Student: My target is cytochrome c oxidase, cbb3-type, subunit III, from Sphingomonas sp. YR710, and the sequence may be just one domain of it. The binder is an antibody Fv.
Target sequence: MKNKQSPSPSGFHPSREPTHLTPTIMSRKTGWSVPYCSMMLTGARKVPLERAIIIYETTGAKMGPLKDATDAEIAALCHYAHGHSG
Starting VH and VL: VH: EVHLVESGGALVKPGGSLKLSCAASGFEFYRAESSWVRQTPDKRLEWVATITAYSGVTYYPDSVKGQFTISRDNAKNTLYLQMSSLKSEDTAMYYCSISNFLLLNYWGQGTSVTVSS VL: DVLMTQTPLSLPVSLGDQASISCKSSQSMLNSDVDNSLEWYLQKPGQSPKLLVYKISERFSGVPDRFSGSGSGTDFTLKISRVEAEDLGTYYCFQFYGTSWAFGGGTKLEIK

Here is the predicted structure of the unmutated complex.
Amino acid sequence: MKNKQSPSPSGFHPSREPTHLTPTIMSRKTGWSVPYCSMMLTGARKVPLERAIIIYETTGAKMGPLKDATDAEIAALCHYAHGHSG
Amino acid sequence: EVHLVESGGALVKPGGSLKLSCAASGFEFYRAESSWVRQTPDKRLEWVATITAYSGVTYYPDSVKGQFTISRDNAKNTLYLQMSSLKSEDTAMYYCSISNFLLLNYWGQGTSVTVSS
Amino acid sequence: DVLMTQTPLSLPVSLGDQASISCKSSQSMLNSDVDNSLEWYLQKPGQSPKLLVYKISERFSGVPDRFSGSGSGTDFTLKISRVEAEDLGTYYCFQFYGTSWAFGGGTKLEIK
Repeated sequence: MKNKQSPSPSGFHPSREPTHLTPTIMSRKTGWSVPYCSMMLTGARKVPLERAIIIYETTGAKMGPLKDATDAEIAALCHYAHGHSG
Repeated sequence: EVHLVESGGALVKPGGSLKLSCAASGFEFYRAESSWVRQTPDKRLEWVATITAYSGVTYYPDSVKGQFTISRDNAKNTLYLQMSSLKSEDTAMYYCSISNFLLLNYWGQGTSVTVSS
Repeated sequence: DVLMTQTPLSLPVSLGDQASISCKSSQSMLNSDVDNSLEWYLQKPGQSPKLLVYKISERFSGVPDRFSGSGSGTDFTLKISRVEAEDLGTYYCFQFYGTSWAFGGGTKLEIK
């Protein structure tokens, strides 16, 4: 087992965060259509919490309900949303 | 902790096919951009396939487009690389890797593919 | 697509020396319309590559401050201020540019 090269999930550092976020970059990272990403980036479409989490996890950008949250707050939320068993 | 284990590497003849697997624990593949990267005997690293987080859009370099197919089975938490029409230049150690903003970078230990007569 | 040219291919050093590794990209990172990033990896014998530096100059957690990355545009450098035995191995630069990834050819850091 030699694959321990990164800190625990709570100590994440992005390795592929883009230097800027455009509709094309967001589309590549999320797989959503370019027009949909453009509408969220320009504010023409509201960003629901579920989408905001995906945007943060894939790009590092804080949008919608996550705009003013700390990285620690979002990490806790993402852990709860994905690691919680029902 | 995140742990990635590749498997399925073998010795195959030119023209053959092979399917590699990468099993994950401690994290779910659908949450991260996932990739296959190979290391040739001369130690060069070459990207061969990527599948995006969530929606699963795939990308390939021109050198393997149409030859390799990356896929993911979320129920088994396993990433795959289907390789066909294998050539001697496809001989390499094949690594799977994942990244996203919450995870920095994880690589498996690799699985060896040798294409030889 | 992007081509990464890395020099030198082999870098023999004595312990305690400064080491400098250069990487040049065929595609400028100053292009704001294209998703891109520049990273440095170290691969020790028998191991998979491990991230040292991301976003040109940001050290990964646990990476000693003797490692520093710099550069812009097409020209990038990794410096090691005082080489230690655990630093030996092969270093790779890496760029993603749009949907494409490219690695440099590698630099083997070894004892002379």
What kind of surface is this, and where is the site?

Tutor: The protein belongs to a bacterial respiratory enzyme. The site combines a loop, F12 to T22, with helical residues T24 to T30 and I54 to T59, plus A75, C78 and H82. It offers positive charge at R28 and K29, negative charge at E57, and greasy patches at I25, I54 and Y56. The starting design has no settled predicted pose. Structures and outcomes alike are computed, not measured: every effect I give rests on how a structure prediction model scores the interface. Antibody residues are numbered sequentially along each chain, H: or L:.

Student: Step one is H:L102I + L:D35E + L:Y54Q. What is the predicted effect on binding?

Tutor: Positive, so all three substitutions enter the template. H:I102, in CDR-H3, now packs against Y56 and E57. L:E35, in CDR-L1, lies against I25 and forms a salt bridge with K29, while L:Q54, in the framework, only grazes S15. A negative side chain plausibly suits K29, but the three changes arrive together, and the start has no reliable contacts to compare.

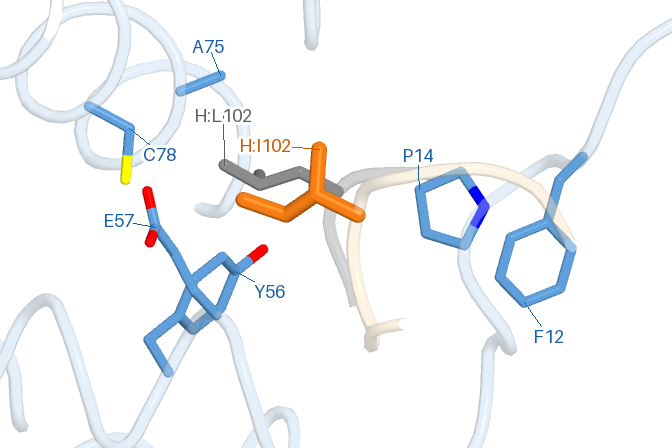
H:L102I in close-up, with the old side chain gray, the new one orange, and target residues including Y56, E57 and A75 blue. In every panel, a dashed line is a polar contact in that particular model; a bond that most other predictions lack is treated as absent in the text.

Student: Next, H:Y59L alone, in CDR-H2. Is predicted binding preserved?

Tutor: No, it's reduced, and the template stays as it was. H:Y59 packs on R28, and the leucine variant has no settled pose. The likely reason is that leucine lacks the aromatic ring that tyrosine lays against this positively charged residue.

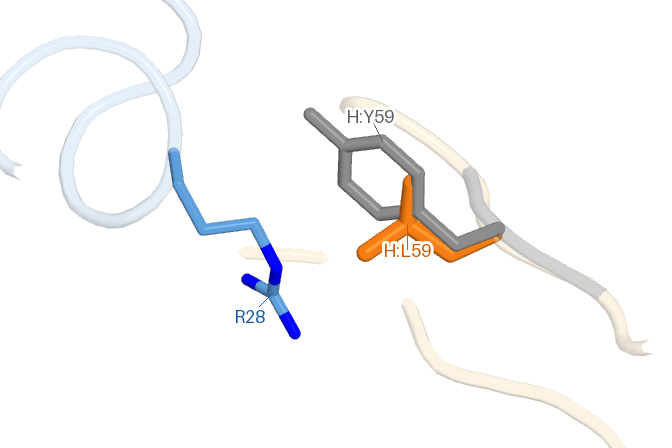
H:Y59L beside target residue R28, with the variant laid onto the earlier design's pose.

Student: What about H:G26A + H:A53R + H:N100D? What is the likely effect?

Tutor: Likely a large loss in binding, so none is kept. In the template, H:G26 has no steady contact, H:A53 lightly touches T30 and T58, and H:N100 lightly touches E57. The variant's pose is unreliable. One plausible problem is that N100D places a negative charge near the negative E57, though the trio can't be separated.

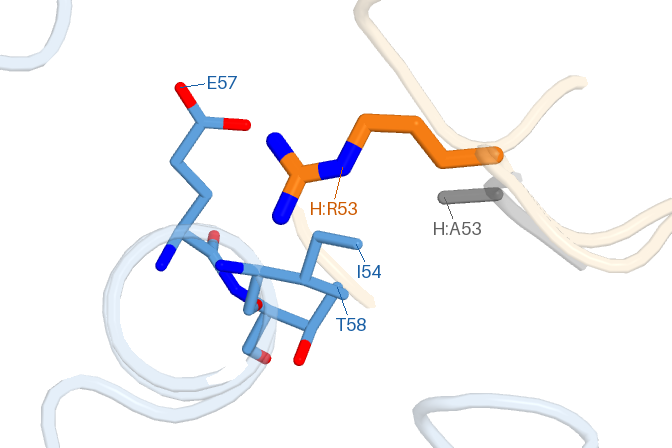
H:A53R near target residues I54, E57 and T58, with the variant laid onto the earlier design's pose.

Student: Now H:F27G + H:Y30F + H:T50P. Stronger binder, weaker binder, or no change?

Tutor: Weaker binder, by a wide predicted margin, and the template is unchanged. H:Y30, in CDR-H1, packs on H82 and hydrogen-bonds to it; phenylalanine has no hydroxyl to do the same. H:T50 only brushes R28, and H:F27 has no steady contact. With no dependable pose for the variant, the contacts can't say which change matters.

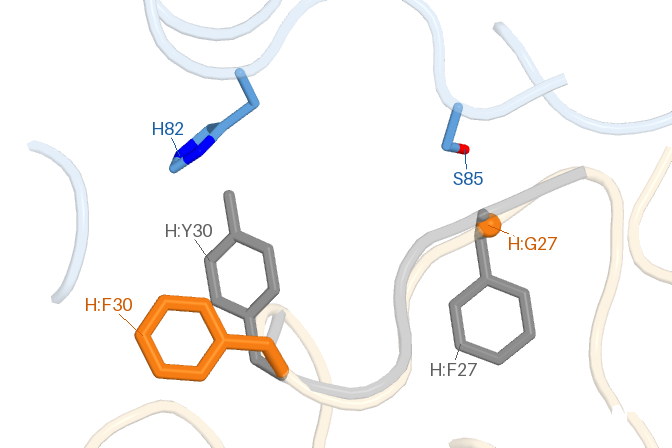
H:Y30F and H:F27G near target residues H82 and S85, with the variant laid onto the earlier design's pose.

Student: Does predicted binding rise after H:Y54L + H:I102V + L:S61R?

Tutor: No, it falls, and the template stands. H:Y54, in CDR-H2, packs on I54 and H82 and hydrogen-bonds to E57 and H82. Leucine is greasy enough for I54 but can't make those hydrogen bonds, which may be part of the cost. H:I102 packs on Y56 and E57, and valine is smaller. L:S61 has no steady contact. The variant's pose is uncertain, so blame stays shared.

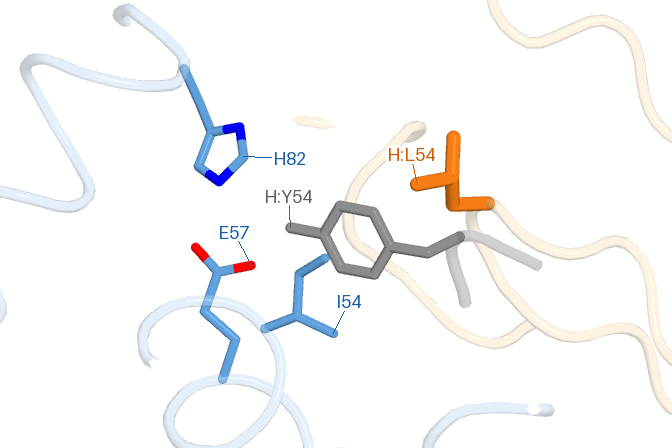
H:Y54L near target residues I54, E57 and H82, with the variant laid onto the earlier design's pose.

Student: H:L104G is a single substitution in CDR-H3. Its predicted effect?

Tutor: Positive, and strongly so; glycine joins the template. H:L104 packs on P7 and H13, and H:G104 touches nothing steadily. Yet the pose shifts, and neighbors gain: H:Y54 packs on E57, H:N100 hydrogen-bonds to E57, and H:I102 reaches A75. Perhaps removing the bulky side chain lets the antibody settle closer to the helices.

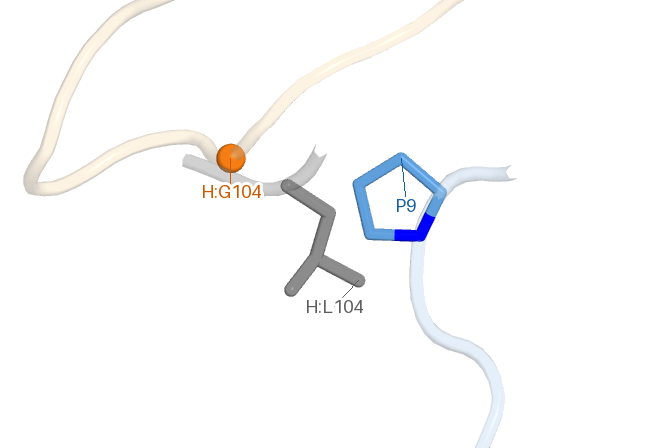
H:L104G near target residue P9, with the old binder laid onto the new pose.

Student: Is predicted binding preserved with H:S35R + H:Y54F + H:S55R?

Tutor: No, it's much reduced, so the template is kept. H:R35 brings positive charge close to K29, where like charges should repel. H:F54 still packs on I54 and E57 but loses its hydrogen bonds to E57 and H82. H:R55 packs on G31 and W32, giving up the serine's hydrogen bond to the backbone of T30. The shares can't be divided.

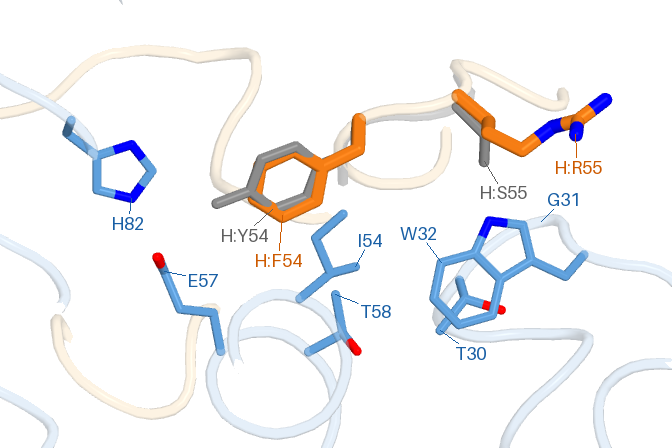
H:Y54F and H:S55R near target residues T30, W32, E57 and H82.

Student: Then H:Y30I on its own. What is its likely effect?

Tutor: Likely no real change, and the template keeps its tyrosine. Isoleucine loses both the packing and the hydrogen bond to H82, and the pose shifts a little. The inference is that this contact contributes little to the prediction.

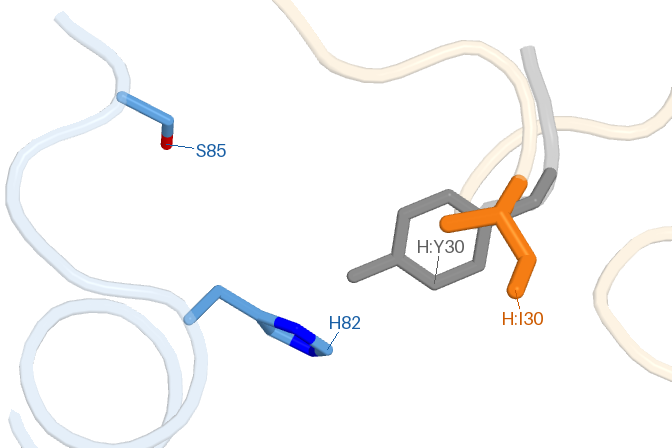
H:Y30I near target residues H82 and S85.

Student: Sort H:T52N + L:S32E + L:W101G: stronger, weaker, or no change?

Tutor: Stronger binder, by prediction, and all three are carried forward. H:T52 only skims residues 28 to 31; H:N52 packs on T30 and hydrogen-bonds to the backbone of R28 and G31. Asparagine's longer polar side chain plausibly helps there. L:E32 now packs on T22, while L:101 has no steady contact before or after. As the pose shifts, H:Y59 and L:K55 gain hydrogen bonds to the backbone of R28 and T59, and H:F101 leaves R16. Credit belongs to the set.

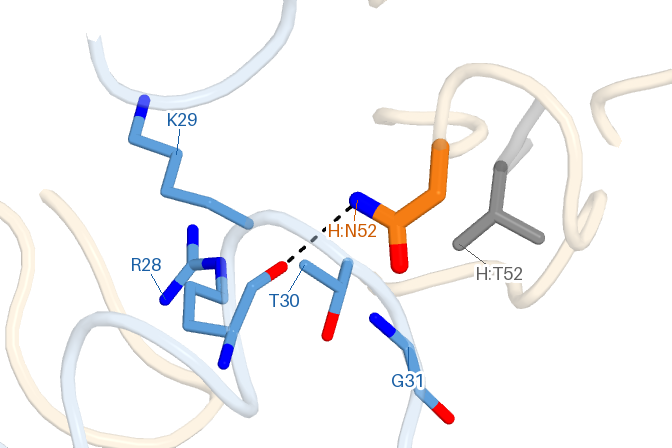
H:T52N near target residues R28, K29, T30 and G31, with the old binder laid onto the new pose.

Student: Does predicted binding rise after H:F29I + L:F60E + L:S100H?

Tutor: No, it stays flat, so the template remains. H:F29 and L:F60 have no steady contacts, before or after. L:S100 loses its backbone hydrogen bond to R28, but in the shifted pose H:E33 forms a salt bridge with R28 and H:N52 hydrogen-bonds to it. Those gains may offset the losses.

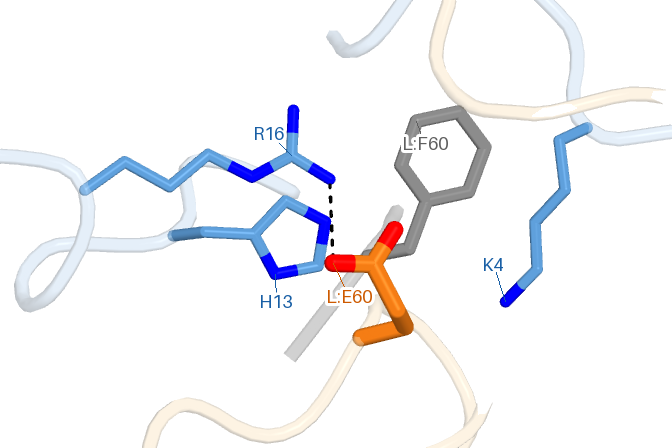
L:F60E near target residues K4, H13 and R16.

Student: And H:Y30I + L:N31D + L:F60E? A verdict on the predicted effect.

Tutor: Neutral, and nothing is carried forward. H:I30 again gives up H82, while both light-chain positions lack steady contacts in either version. Substitutions that touch little would be expected to change little.

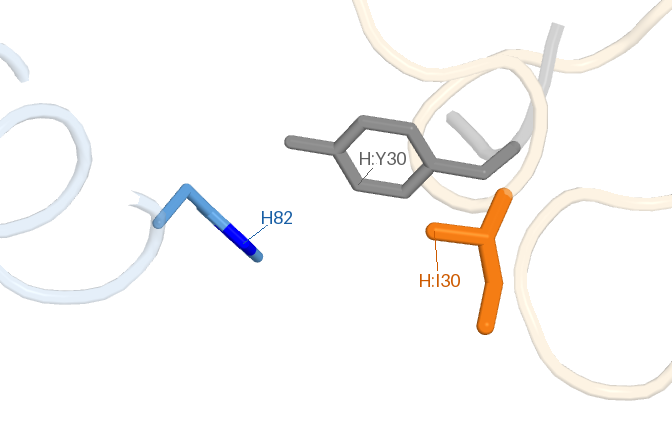
H:Y30I near target residue H82.

Student: Is predicted binding preserved in H:Y59T + H:N100K + L:F96I?

Tutor: No, it's far lower, and the template holds. H:Y59 packs on R28, and L:F96, in CDR-L3, packs on I25, R28 and K29. Both replacements remove an aromatic ring from this basic patch, a plausible cause. H:N100 also hydrogen-bonds to E57. The variant has no trustworthy pose, so no single culprit emerges.

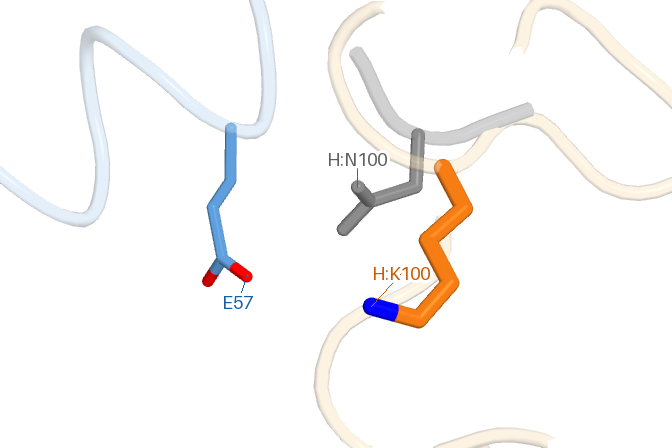
H:N100K near target residue E57, with the variant laid onto the earlier design's pose.

Student: What is the likely effect of H:Y54F + H:N100L + L:S57A?

Tutor: Likely a large loss in binding; the template stays. H:F54 keeps its packing on I54, E57 and H82 but not its hydrogen bonds, and H:L100 no longer contacts E57 steadily. Two polar partners of a charged residue are gone, which probably hurts. L:57 makes only slight contacts either way.

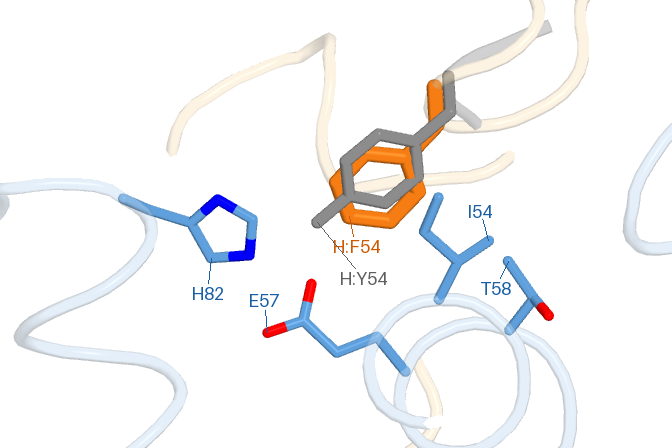
H:Y54F near target residues I54, E57, T58 and H82.

Student: Which bin for H:S55D + L:D33L + L:G98T: stronger, weaker, or no change?

Tutor: Weaker binder, by a large predicted margin, so the template is unchanged. H:D55 packs on G31 but loses the hydrogen bond to T30's backbone. L:D33, in CDR-L1, hydrogen-bonds to T22 and packs on T24; leucine, which can't hydrogen-bond through its side chain, merely grazes I25. L:T98 keeps the backbone hydrogen bond to R28, so that contact doesn't explain the drop.

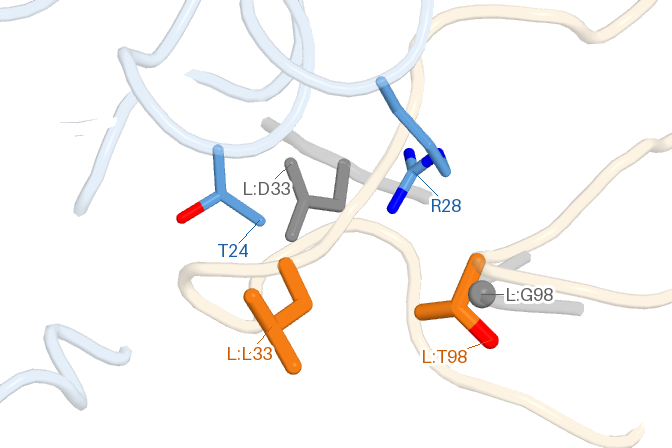
L:D33L and L:G98T near target residues T24 and R28, with the old binder laid onto the new pose.

Student: Does predicted binding rise with H:E33V + L:D33E + L:S57K?

Tutor: No, it falls sharply, and the template is retained. H:E33 makes a salt bridge with K29, which uncharged valine can't replace. L:E33 keeps the negative charge but loses T22 and T24, and L:K57 has no steady contact. The whole pose differs, so the causes stay tangled.

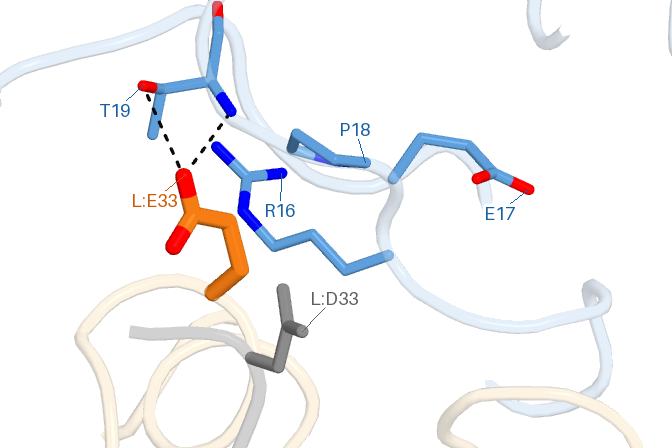
L:D33E near target residues R16, E17, P18 and T19, with the old binder laid onto the new pose.

Student: The predicted effect of H:G26A + H:S55F + H:Y59I?

Tutor: Negative, and strongly; the template stands. H:F55 packs on T30, G31 and W32 but can't make serine's hydrogen bond to T30's backbone. H:I59 loses R28 altogether. The extra greasy packing evidently doesn't compensate. H:26 has no steady contact in either version.

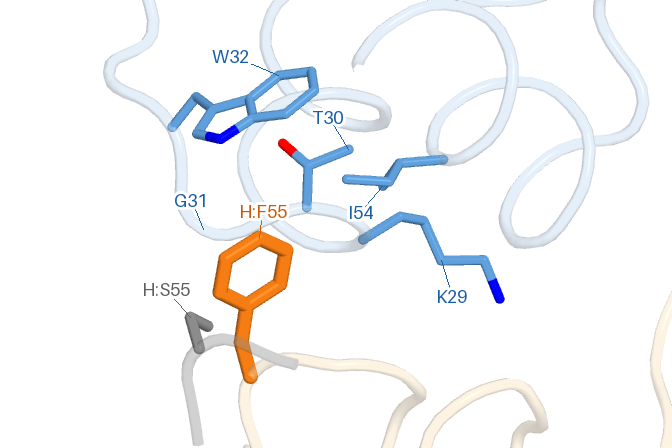
H:S55F near target residues K29, T30, G31, W32 and I54.

Student: Is predicted binding preserved with H:Y30I + H:N52S + L:T99D?

Tutor: No, it's greatly reduced, so the template stays. H:Y30I is neutral alone, which turns attention to the other two or to the combination. H:S52 only grazes K29, losing the hydrogen bonds to R28 and G31, perhaps because serine is shorter. L:99 brushes R28 either way.

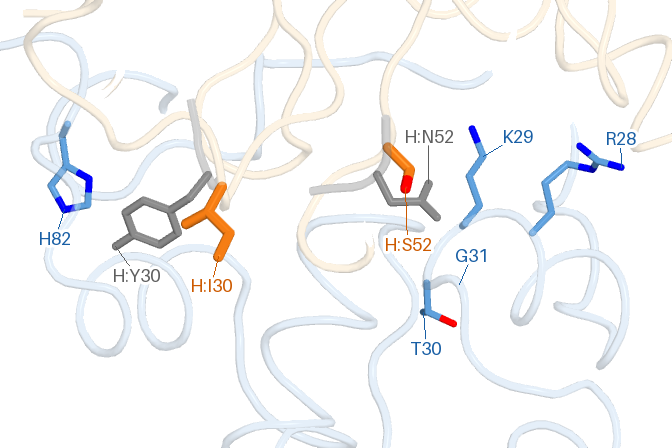
H:N52S and H:Y30I near target residues R28, K29, T30, G31 and H82.

Student: And the likely effect of H:G26Y + H:S55P + H:F101Y?

Tutor: Likely a large loss in binding, and the template is kept. H:F101 packs on Y56, E57 and G60, and its backbone hydrogen-bonds to E57's. Proline at H:55 can't supply serine's side-chain hydrogen bond to T30, a possible factor. The variant's pose is too uncertain to say more.

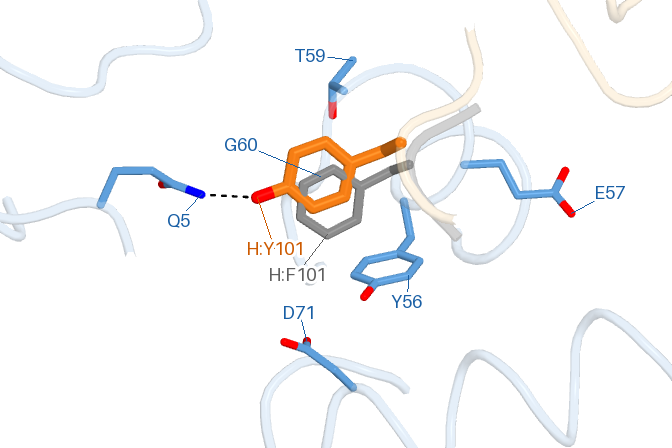
H:F101Y near target residues Y56, E57, G60 and D71, with Q5 and T59 also drawn.

Student: So which design is best overall?

Tutor: The template formed by H:T52N + L:S32E + L:W101G on top of H:L104G and the first three substitutions. It is predicted to bind far better than the start, with a confident modelled interface. Whether it really binds is unknown.
Final VH and VL: VH: EVHLVESGGALVKPGGSLKLSCAASGFEFYRAESSWVRQTPDKRLEWVATINAYSGVTYYPDSVKGQFTISRDNAKNTLYLQMSSLKSEDTAMYYCSISNFILGNYWGQGTSVTVSS VL: DVLMTQTPLSLPVSLGDQASISCKSSQSMLNEDVENSLEWYLQKPGQSPKLLVQKISERFSGVPDRFSGSGSGTDFTLKISRVEAEDLGTYYCFQFYGTSGAFGGGTKLEIK

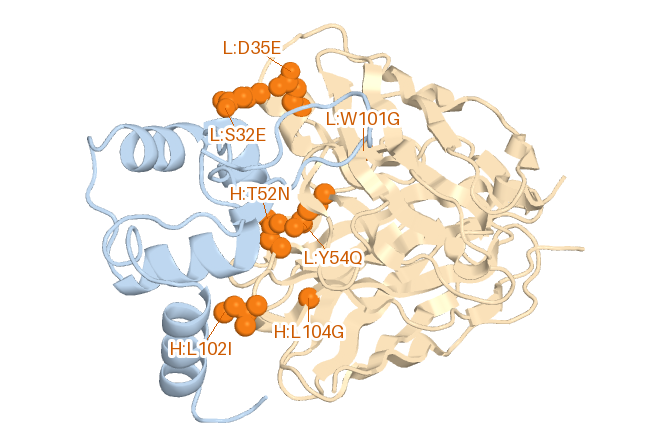
The whole final complex, with the target pale blue, the binder pale orange, and side chains that differ from the start shown as orange spheres.

Student: What, then, does this target want from a binder?

Tutor: The predictions favor aromatic rings beside R28: H:Y59, where leucine alone is costly, and probably L:F96. They favor acids near the basic patch, with H:E33 bridging K29, and L:D33 reaching T22 and T24. Around E57 they favor tyrosine at H:54 and asparagine at H:100, since every replacement tried there sits in a losing set. Small, polar H:S55 and H:N52 suit the backbone of residues 28 to 31; arginine, aspartate, phenylalanine and proline at H:55 all come with large losses, though never alone. In CDR-H3, H:F101 and H:I102 cover Y56 and E57.

The clearest thing to avoid is bulk at H:104, where glycine alone brings a large predicted gain. Added positive charge near K29 also looks unwise, though it was tried only in company. H:Y30 seems free to vary, since isoleucine alone changes little.